The target is the N-terminal domain of an ATP synthase F1 delta/epsilon subunit from Actinomycetaceae. The site is a set of strands with exposed hydrophobic side chains, bordered by largely acidic loops. The binder is a nanobody of 121 residues.

Target sequence: MALQVSIVSRQAELFRGEATHVAIPTVTGSLGILPGRQPLLAAMQAGTVDLTLVGGGTRSIDVDEGFASVDEDEVTIVVDRQIGDQSE

Starting nanobody: QVQLQESGGGLVQAGGSLRLSCAASGRTSDILGMGWYRQAPGKERELVATIIFNGQKTYADSVRGRFTIARDNAKNTVYLQMNSLNPEDTAVYYCNAIARRSRGPGIEDYWGQGTQVTVSS

Structure prediction before any mutation:
Amino acid sequence: MALQVSIVSRQAELFRGEATHVAIPTVTGSLGILPGRQPLLAAMQAGTVDLTLVGGGTRSIDVDEGFASVDEDEVTIVVDRQIGDQSE
Amino acid sequence: QVQLQESGGGLVQAGGSLRLSCAASGRTSDILGMGWYRQAPGKERELVATIIFNGQKTYADSVRGRFTIARDNAKNTVYLQMNSLNPEDTAVYYCNAIARRSRGPGIEDYWGQGTQVTVSS
Repeated sequence: MALQVSIVSRQAELFRGEATHVAIPTVTGSLGILPGRQPLLAAMQAGTVDLTLVGGGTRSIDVDEGFASVDEDEVTIVVDRQIGDQSE
Repeated sequence: QVQLQESGGGLVQAGGSLRLSCAASGRTSDILGMGWYRQAPGKERELVATIIFNGQKTYADSVRGRFTIARDNAKNTVYLQMNSLNPEDTAVYYCNAIARRSRGPGIEDYWGQGTQVTVSS
């Protein structure tokens, strides 16, 4: 089973992919999302979105404050503006 | 600064329909998403439905198939069409907007004052 993940701003789609797990940086700590999650809208603080990709790899994406919308295995992360990928 | 004005609440018999409206004013170009939450007496406020700037919608499982959220971008207004109402839908319904913060990075929430929906049997 997989999550359909996108990270968007008003200007652009910053990421789209499939994951088996997504961790988002909420104001109360890191929140993990698995397939089958009940509908959720959660505020995010600035931090790192961590994805476990289909096929076993991982990806980490730095984000500003925003929110995550989860419904029927679709995870949409909305950010105010793009923060660059971490290279190190 | 975003102001939200709800309308459309009221009393309706079970099985009936209502349409709620929420008009946004002020810095509406900063809005990233809008939606509806509700709070019944003695219960915590819960998500009902949301719509974000790209048209993507979220519904609570308890209203899926009965309620529809829609947005009129020209009027900065969201609507909640509520069909097949039952007494468990009785609550104060609050409009919510999530918008870019006007100073500095990030987002902030805005809330309406709420509109009462009462469903009688």

Numbering runs sequentially along each chain, with no antibody scheme. The target's L41, F67 and V78 form a hydrophobic patch, with S69 and T76 alongside. Around them lie R10 and the acidic D64, E65, D71, E72, E74 and D80.

All structures and outcomes here come from computation, and none from an assay. Every substitution is in the nanobody, and each design is compared with the baseline, the best design up to that point.

## Design 1: L32I, T58S, R100D

What verdict would you give L32I, T58S and R100D?

Result: Strongly unfavourable; predicted binding drops sharply. In the baseline, CDR1's L32 rests against the target's R10, F67 and V78, CDR2's T58 hydrogen-bonds to target S69, and CDR3's R100 lies against target D80. The variant has no reliable pose. Aspartate beside D80 could be repelled, but any of the three changes may be responsible.

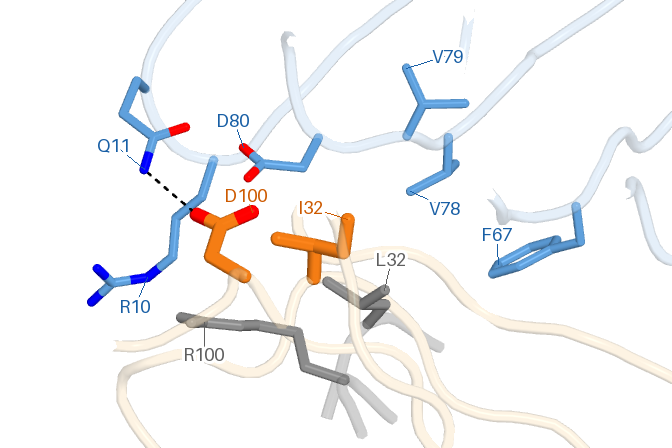
L32I and R100D near target R10, F67, V78 and D80, with old side chains gray, new ones orange and target residues blue. Dashes in these pictures mark polar contacts in a single prediction; the text follows the consensus of the predictions, so the two can differ.

## Design 2: G106H

Following G106H, how does the binder compare with the baseline?

Result: It is predicted to bind much worse. G106, in CDR3, only grazes the target's E65 and D80, yet with histidine the binder cannot be placed with confidence. The loop may need glycine's small size or its backbone freedom.

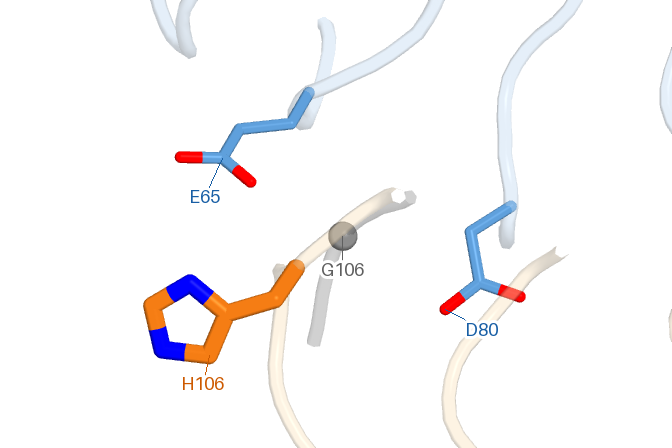
G106H near target E65 and D80, with the variant laid onto the baseline's pose.

## Design 3: G33P, T58I, D109Y

Would the G33P, T58I, D109Y variant outcompete the baseline?

Result: No, it is expected to lose. Neither G33 in CDR1 nor D109 in CDR3 has a steady contact in the baseline, while T58I removes the hydroxyl that bonds to target S69. Proline could also strain CDR1, but the pose is too uncertain to separate these effects.

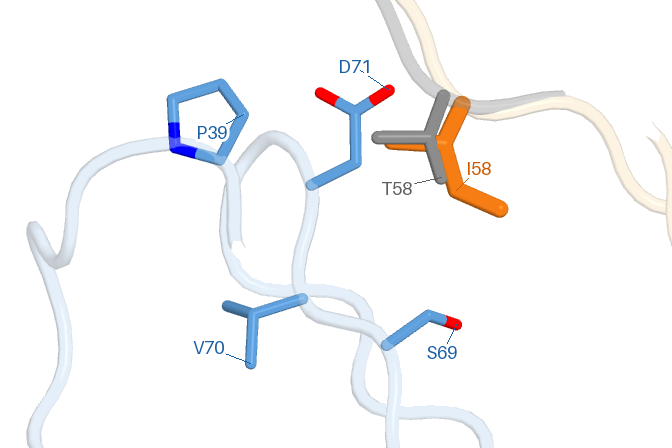
T58I beside target P39, S69, V70 and D71.

## Design 4: P105H

Is the P105H variant predicted to bind more strongly?

Result: No, it appears comparable. CDR3's P105 skims the target's D64, E65, D80 and R81, and histidine just brushes D64 and E65. Swapping one marginal contact for another seems to matter little, and the baseline stays.

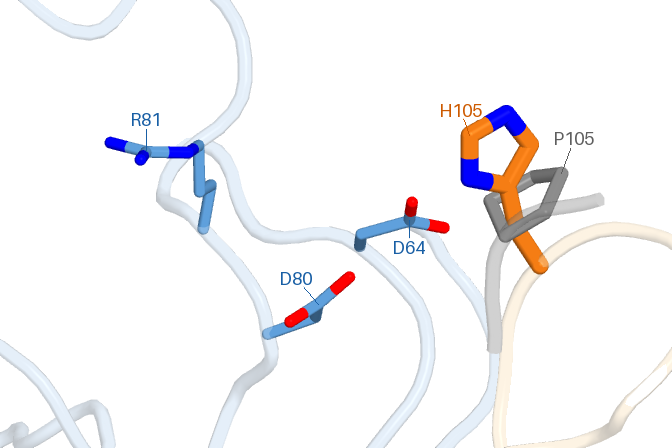
P105H near target D64, D80 and R81.

## Design 5: I31L, T58S, R100L

Is the combination of I31L, T58S and R100L an upgrade?

Result: No, it's a large predicted downgrade. In the baseline, CDR1's I31 bonds to target R10 through its backbone, which leucine could also do. Serine keeps T58's hydroxyl but loses its methyl group, and R100L removes a positive charge beside target D80. With no dependable pose, the cause stays open.

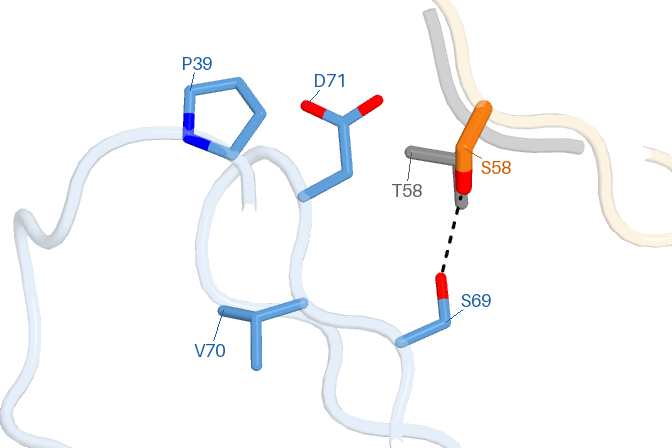
T58S beside target P39, S69, V70 and D71.

## Design 6: S29Y, P105A, I107P

What do S29Y, P105A and I107P do to complex formation?

Result: It is predicted to be strongly disfavoured. S29 in CDR1 and P105 are peripheral, whereas CDR3's I107 covers the target's G66 and F67. No convincing pose emerges. Losing that hydrophobic cover to a rigid proline is a plausible cause, though it is not tested alone.

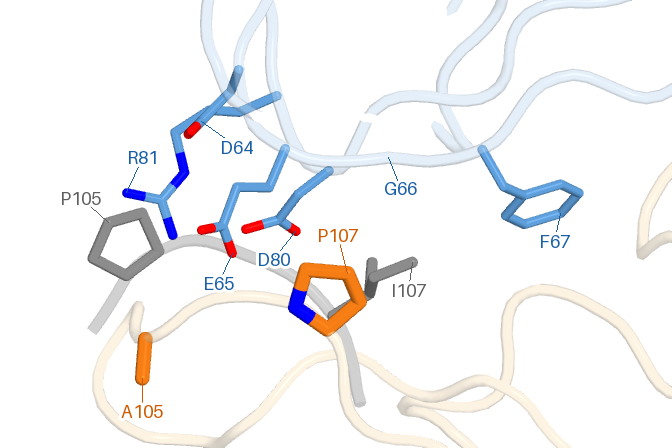
I107P and P105A near target D64, G66, F67 and D80, with the variant laid onto the baseline's pose.

## Design 7: L32F, R100H, R101N

What is your verdict on L32F, R100H and R101N?

Result: Very unfavourable; modelled binding falls steeply. Phenylalanine may crowd the space L32 fills against target F67 and V78. The other substitutions take two arginines away from an acidic edge, including R101, which forms a salt bridge with target E65. The new pose is too doubtful to say which matters.

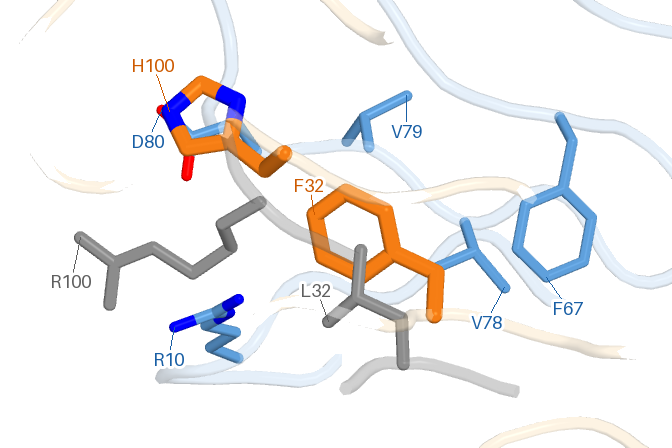
L32F and R100H near target R10, F67, V78 and D80.

## Design 8: I52W, Y59H, I98Y

With I52W, Y59H and I98Y, how does the binder compare with the baseline?

Result: It is expected to bind far worse. I52 in CDR2 and I98 in CDR3 both press against target F67, while CDR2's Y59 bonds to target D71 through its backbone. The binder finds no settled position, perhaps because two large aromatics overfill the space around F67.

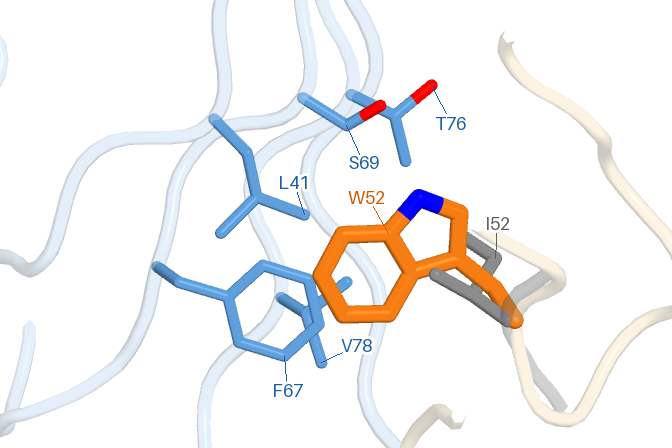
I52W among target L41, F67, T76 and V78, with the variant laid onto the baseline's pose.

## Design 9: T58I

Would T58I alone outcompete the baseline?

Result: No, it is predicted to lose by a wide margin. T58 lies against target D71 and hydrogen-bonds to target S69. Isoleucine is similarly branched but has no hydroxyl, and the variant lacks a trustworthy pose. In this baseline, the bond to S69 may help hold CDR2 in place.

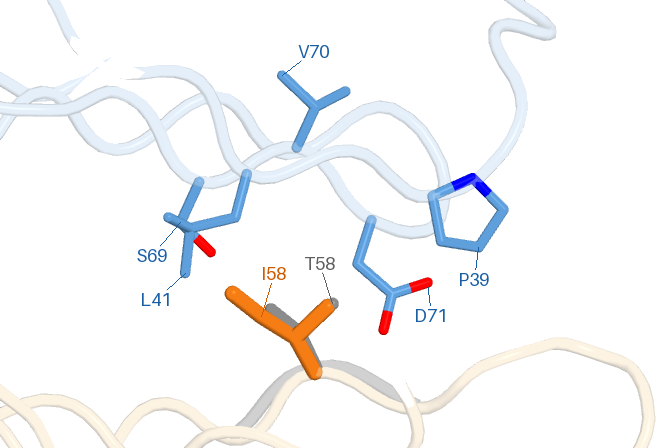
T58I near target P39, L41, S69 and D71, with the variant laid onto the baseline's pose.

## Design 10: Y59V

Is the Y59V variant predicted to bind more strongly?

Result: Yes, it appears to. Valine keeps the backbone hydrogen bond that tyrosine makes to target D71, so the contacts at this position do not explain the gain. Valine's preference for strand conformations might help. This design becomes the baseline.

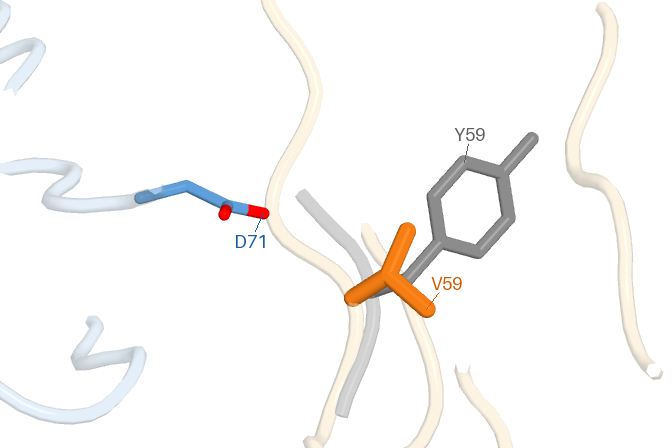
Y59V beside target D71.

## Design 11: Q56K, T58I, R100Y

Is the combination of Q56K, T58I and R100Y an upgrade?

Result: Yes, it's a predicted upgrade. In CDR2, Q56 hydrogen-bonds to target E74, whereas K56 bonds to the backbone of E74 and S69 and to the side chains of S69 and T76. I58 gives up threonine's bond but nestles against target P39, S69 and D71. Y100 trades arginine's salt bridge with target D80 for contact with D80 and R10, plus a hydrogen bond to R10's backbone.

Elsewhere, the binder's G106 gains a backbone bond to D80 and its L47 meets target L41, while I31 and L32 let go of R10 and F53 leaves target S9.

T58I fails alone in design 9, so context matters. Lysine may take over the bonding to S69, although V59 and Y100 also differ from that design. All three substitutions carry forward.

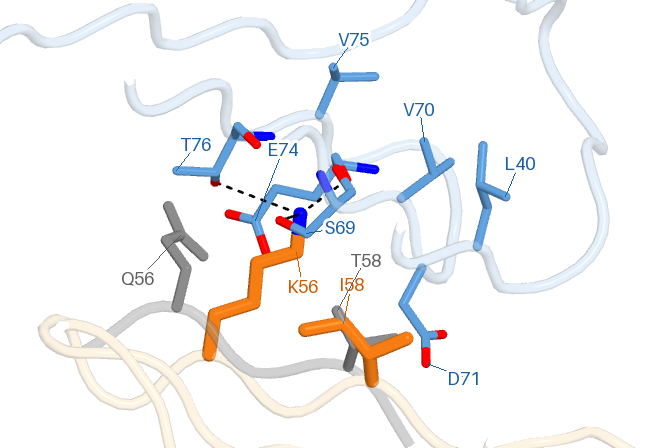
T58I and Q56K near target S69, D71, E74 and T76.

## Design 12: I58N

How does I58N affect complex formation?

Result: It is predicted to be heavily disfavoured. Asparagine hydrogen-bonds to the backbone of target L40 and V70, but isoleucine's fit against P39, S69 and D71 goes, as does the bond from the binder's K56 to target T76. The new hydrogen bonds apparently cannot repay the lost packing.

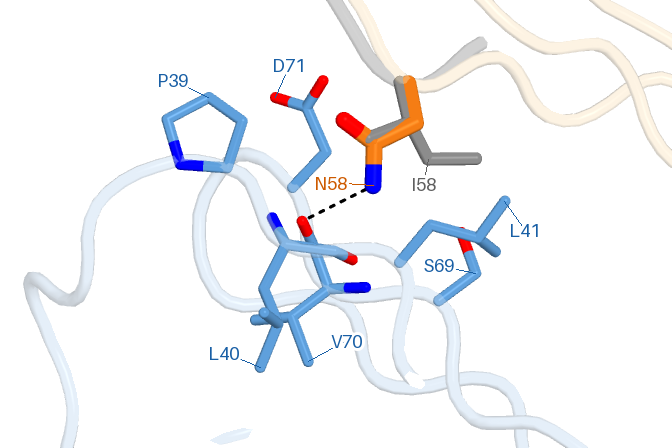
I58N among target P39, L40, S69, V70 and D71.

## Design 13: P105H, D109Y

What verdict would you give P105H with D109Y?

Result: Favourable; predicted binding goes up. Where proline makes only glancing contact, H105 leans on target D64 and hydrogen-bonds to D80. Y109 reaches target A43, while aspartate has no steady partner. The binder's S29, I31 and L32 all engage target R10, though L47 leaves target L41.

Shedding a negative charge may also suit this acidic target. P105H is neutral in design 4, but the baseline has since changed, so neither substitution gets sole credit. Both join the baseline.

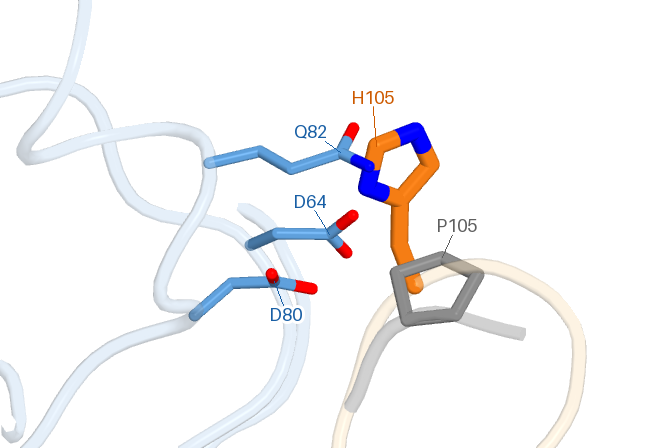
P105H near target D64, D80 and Q82.

## Design 14: K56Y, I58R, I98K

Following K56Y, I58R and I98K, how does the binder compare with the baseline?

Result: It is predicted to bind much worse. Tyrosine is unlikely to reproduce K56's hydrogen bonds, arginine replaces the compact I58, and lysine puts a charge where I98 meets the target's hydrophobic L41 and F67. Each could hurt, and there is no credible pose to tell them apart.

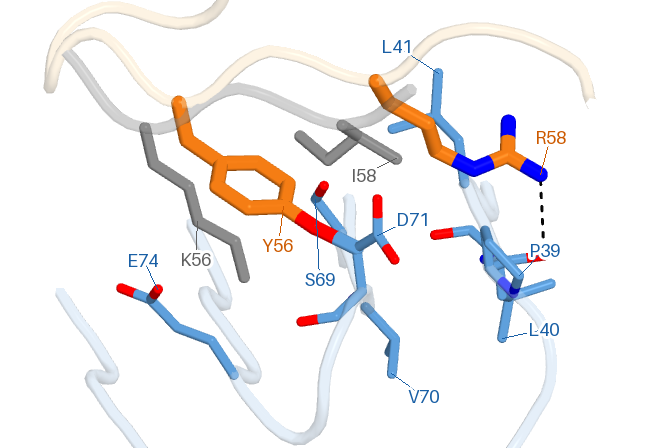
K56Y and I58R near target P39, S69, D71 and E74.

## Design 15: I52M, I107G

Would the I52M, I107G variant outcompete the baseline?

Result: No, it is expected to lose badly. Both isoleucines touch target F67, with I52 also meeting T76 and I107 meeting G66. Methionine is more flexible and glycine offers no side chain, so the pair probably loosens the cover over F67. The variant cannot be positioned reliably.

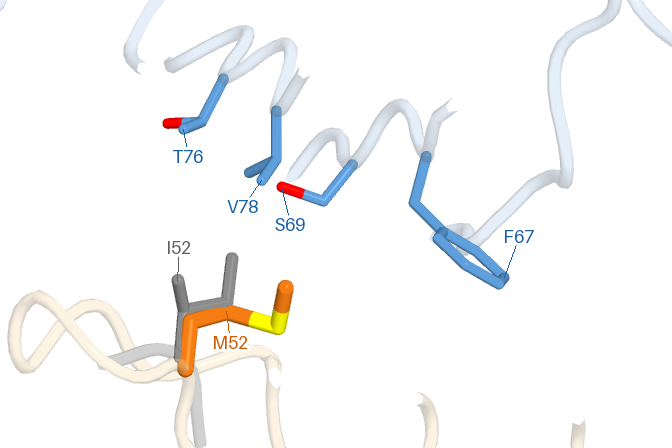
I52M near target F67, S69, T76 and V78.

## Design 16: I58K, V59T

Is the I58K, V59T variant predicted to bind more strongly?

Result: No, it appears to bind far more weakly. K58 lies along target P39, L40 and L41, leaving isoleucine's partners S69 and D71, and T59 loses the backbone bond to D71. The binder's K56 gains a salt bridge with target E74, but CDR1 loses its hold on target R10. This suggests a shift across the interface that the salt bridge cannot offset.

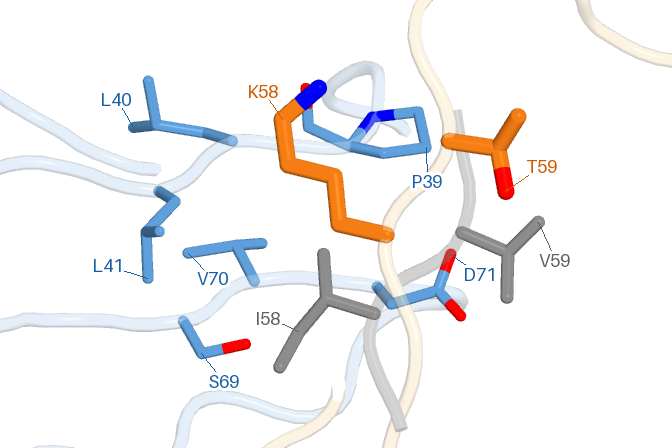
I58K and V59T near target P39, L41, S69 and D71.

## Design 17: L32K, Y100E

Is L32K with Y100E an upgrade?

Result: No, it's a steep predicted downgrade. K32 still touches target F67 but loses leucine's contacts with R10 and V78. E100 forms a salt bridge with target R10, yet sits near the like-charged D80 and lacks tyrosine's bonds to the backbone of R10 and V79.

The binder's H105 gains a bond to target R81, but S29 and I31 release R10 and F53 leaves target S9. Both new charges look poorly placed, and the baseline stays.

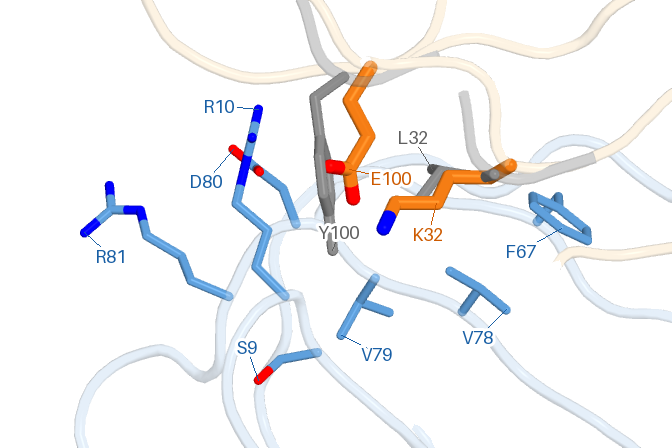
Y100E and L32K near target R10, F67, V78 and D80.

## Design 18: K56P, Y100P, H105D

What do K56P, Y100P and H105D do to complex formation?

Result: It is predicted to be strongly disfavoured. Proline cannot supply the side-chain hydrogen bonds of K56 or Y100, and it restricts the backbone. H105D places an acid where histidine meets the target's acidic D64 and D80. The pose is unreliable, so these explanations remain inferences.

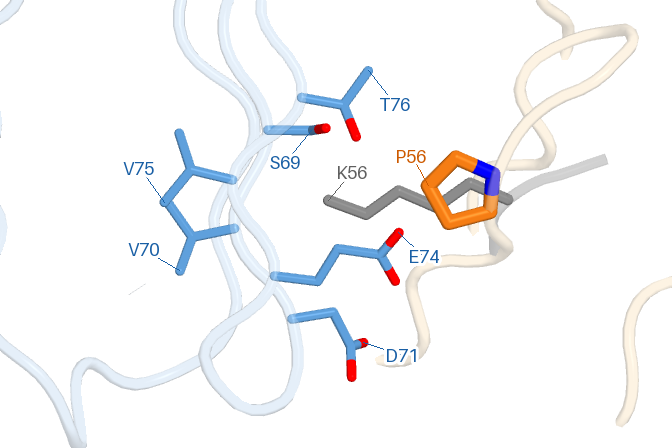
K56P near target S69, E74 and T76, with the variant laid onto the baseline's pose.

## The final design

The best overall is design 13, carrying Q56K, T58I, Y59V, R100Y, P105H and D109Y. It is predicted to bind far better than the starting nanobody, with a confidently modelled interface.

Final nanobody: QVQLQESGGGLVQAGGSLRLSCAASGRTSDILGMGWYRQAPGKERELVATIIFNGKKIVADSVRGRFTIARDNAKNTVYLQMNSLNPEDTAVYYCNAIAYRSRGHGIEYYWGQGTQVTVSS

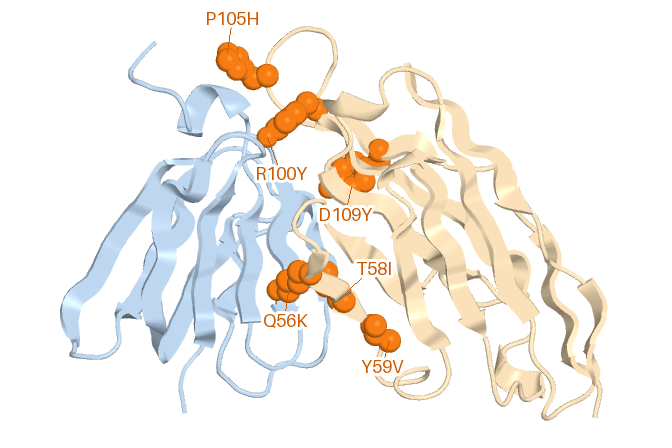
The whole final complex, with the target pale blue, the binder pale orange and side chains that differ from the start as orange spheres.

## What this target wants

At the centre, the predictions favor branched hydrophobic side chains around target F67: the binder's L32, I52, I98 and I107. Its F53 covers target V8, S9, R10 and V78, and T50 meets target L41. Every design that alters one of the four residues around F67 fares worse, though always alongside other substitutions.

In CDR2, they favor K56 for hydrogen bonds to target S69, E74 and T76, a compact I58 beside it, and valine at 59 with its backbone bonded to target D71. Isoleucine at 58 succeeds only in company with K56, V59 and Y100.

At the rim, they favor Y100 between target R10 and D80, H105 against D64 and D80, Y109 against A43, and glycine at 106. The binder's R64 and R101 keep salt bridges to target D71, E72 and E65, while CDR1's backbone holds R10.

The predictions argue against charge or extra bulk around F67, acids near D80, prolines replacing contact residues, and asparagine or long charged side chains at 58. A new hydrogen bond or salt bridge is not expected to pay for disrupting the packing around it.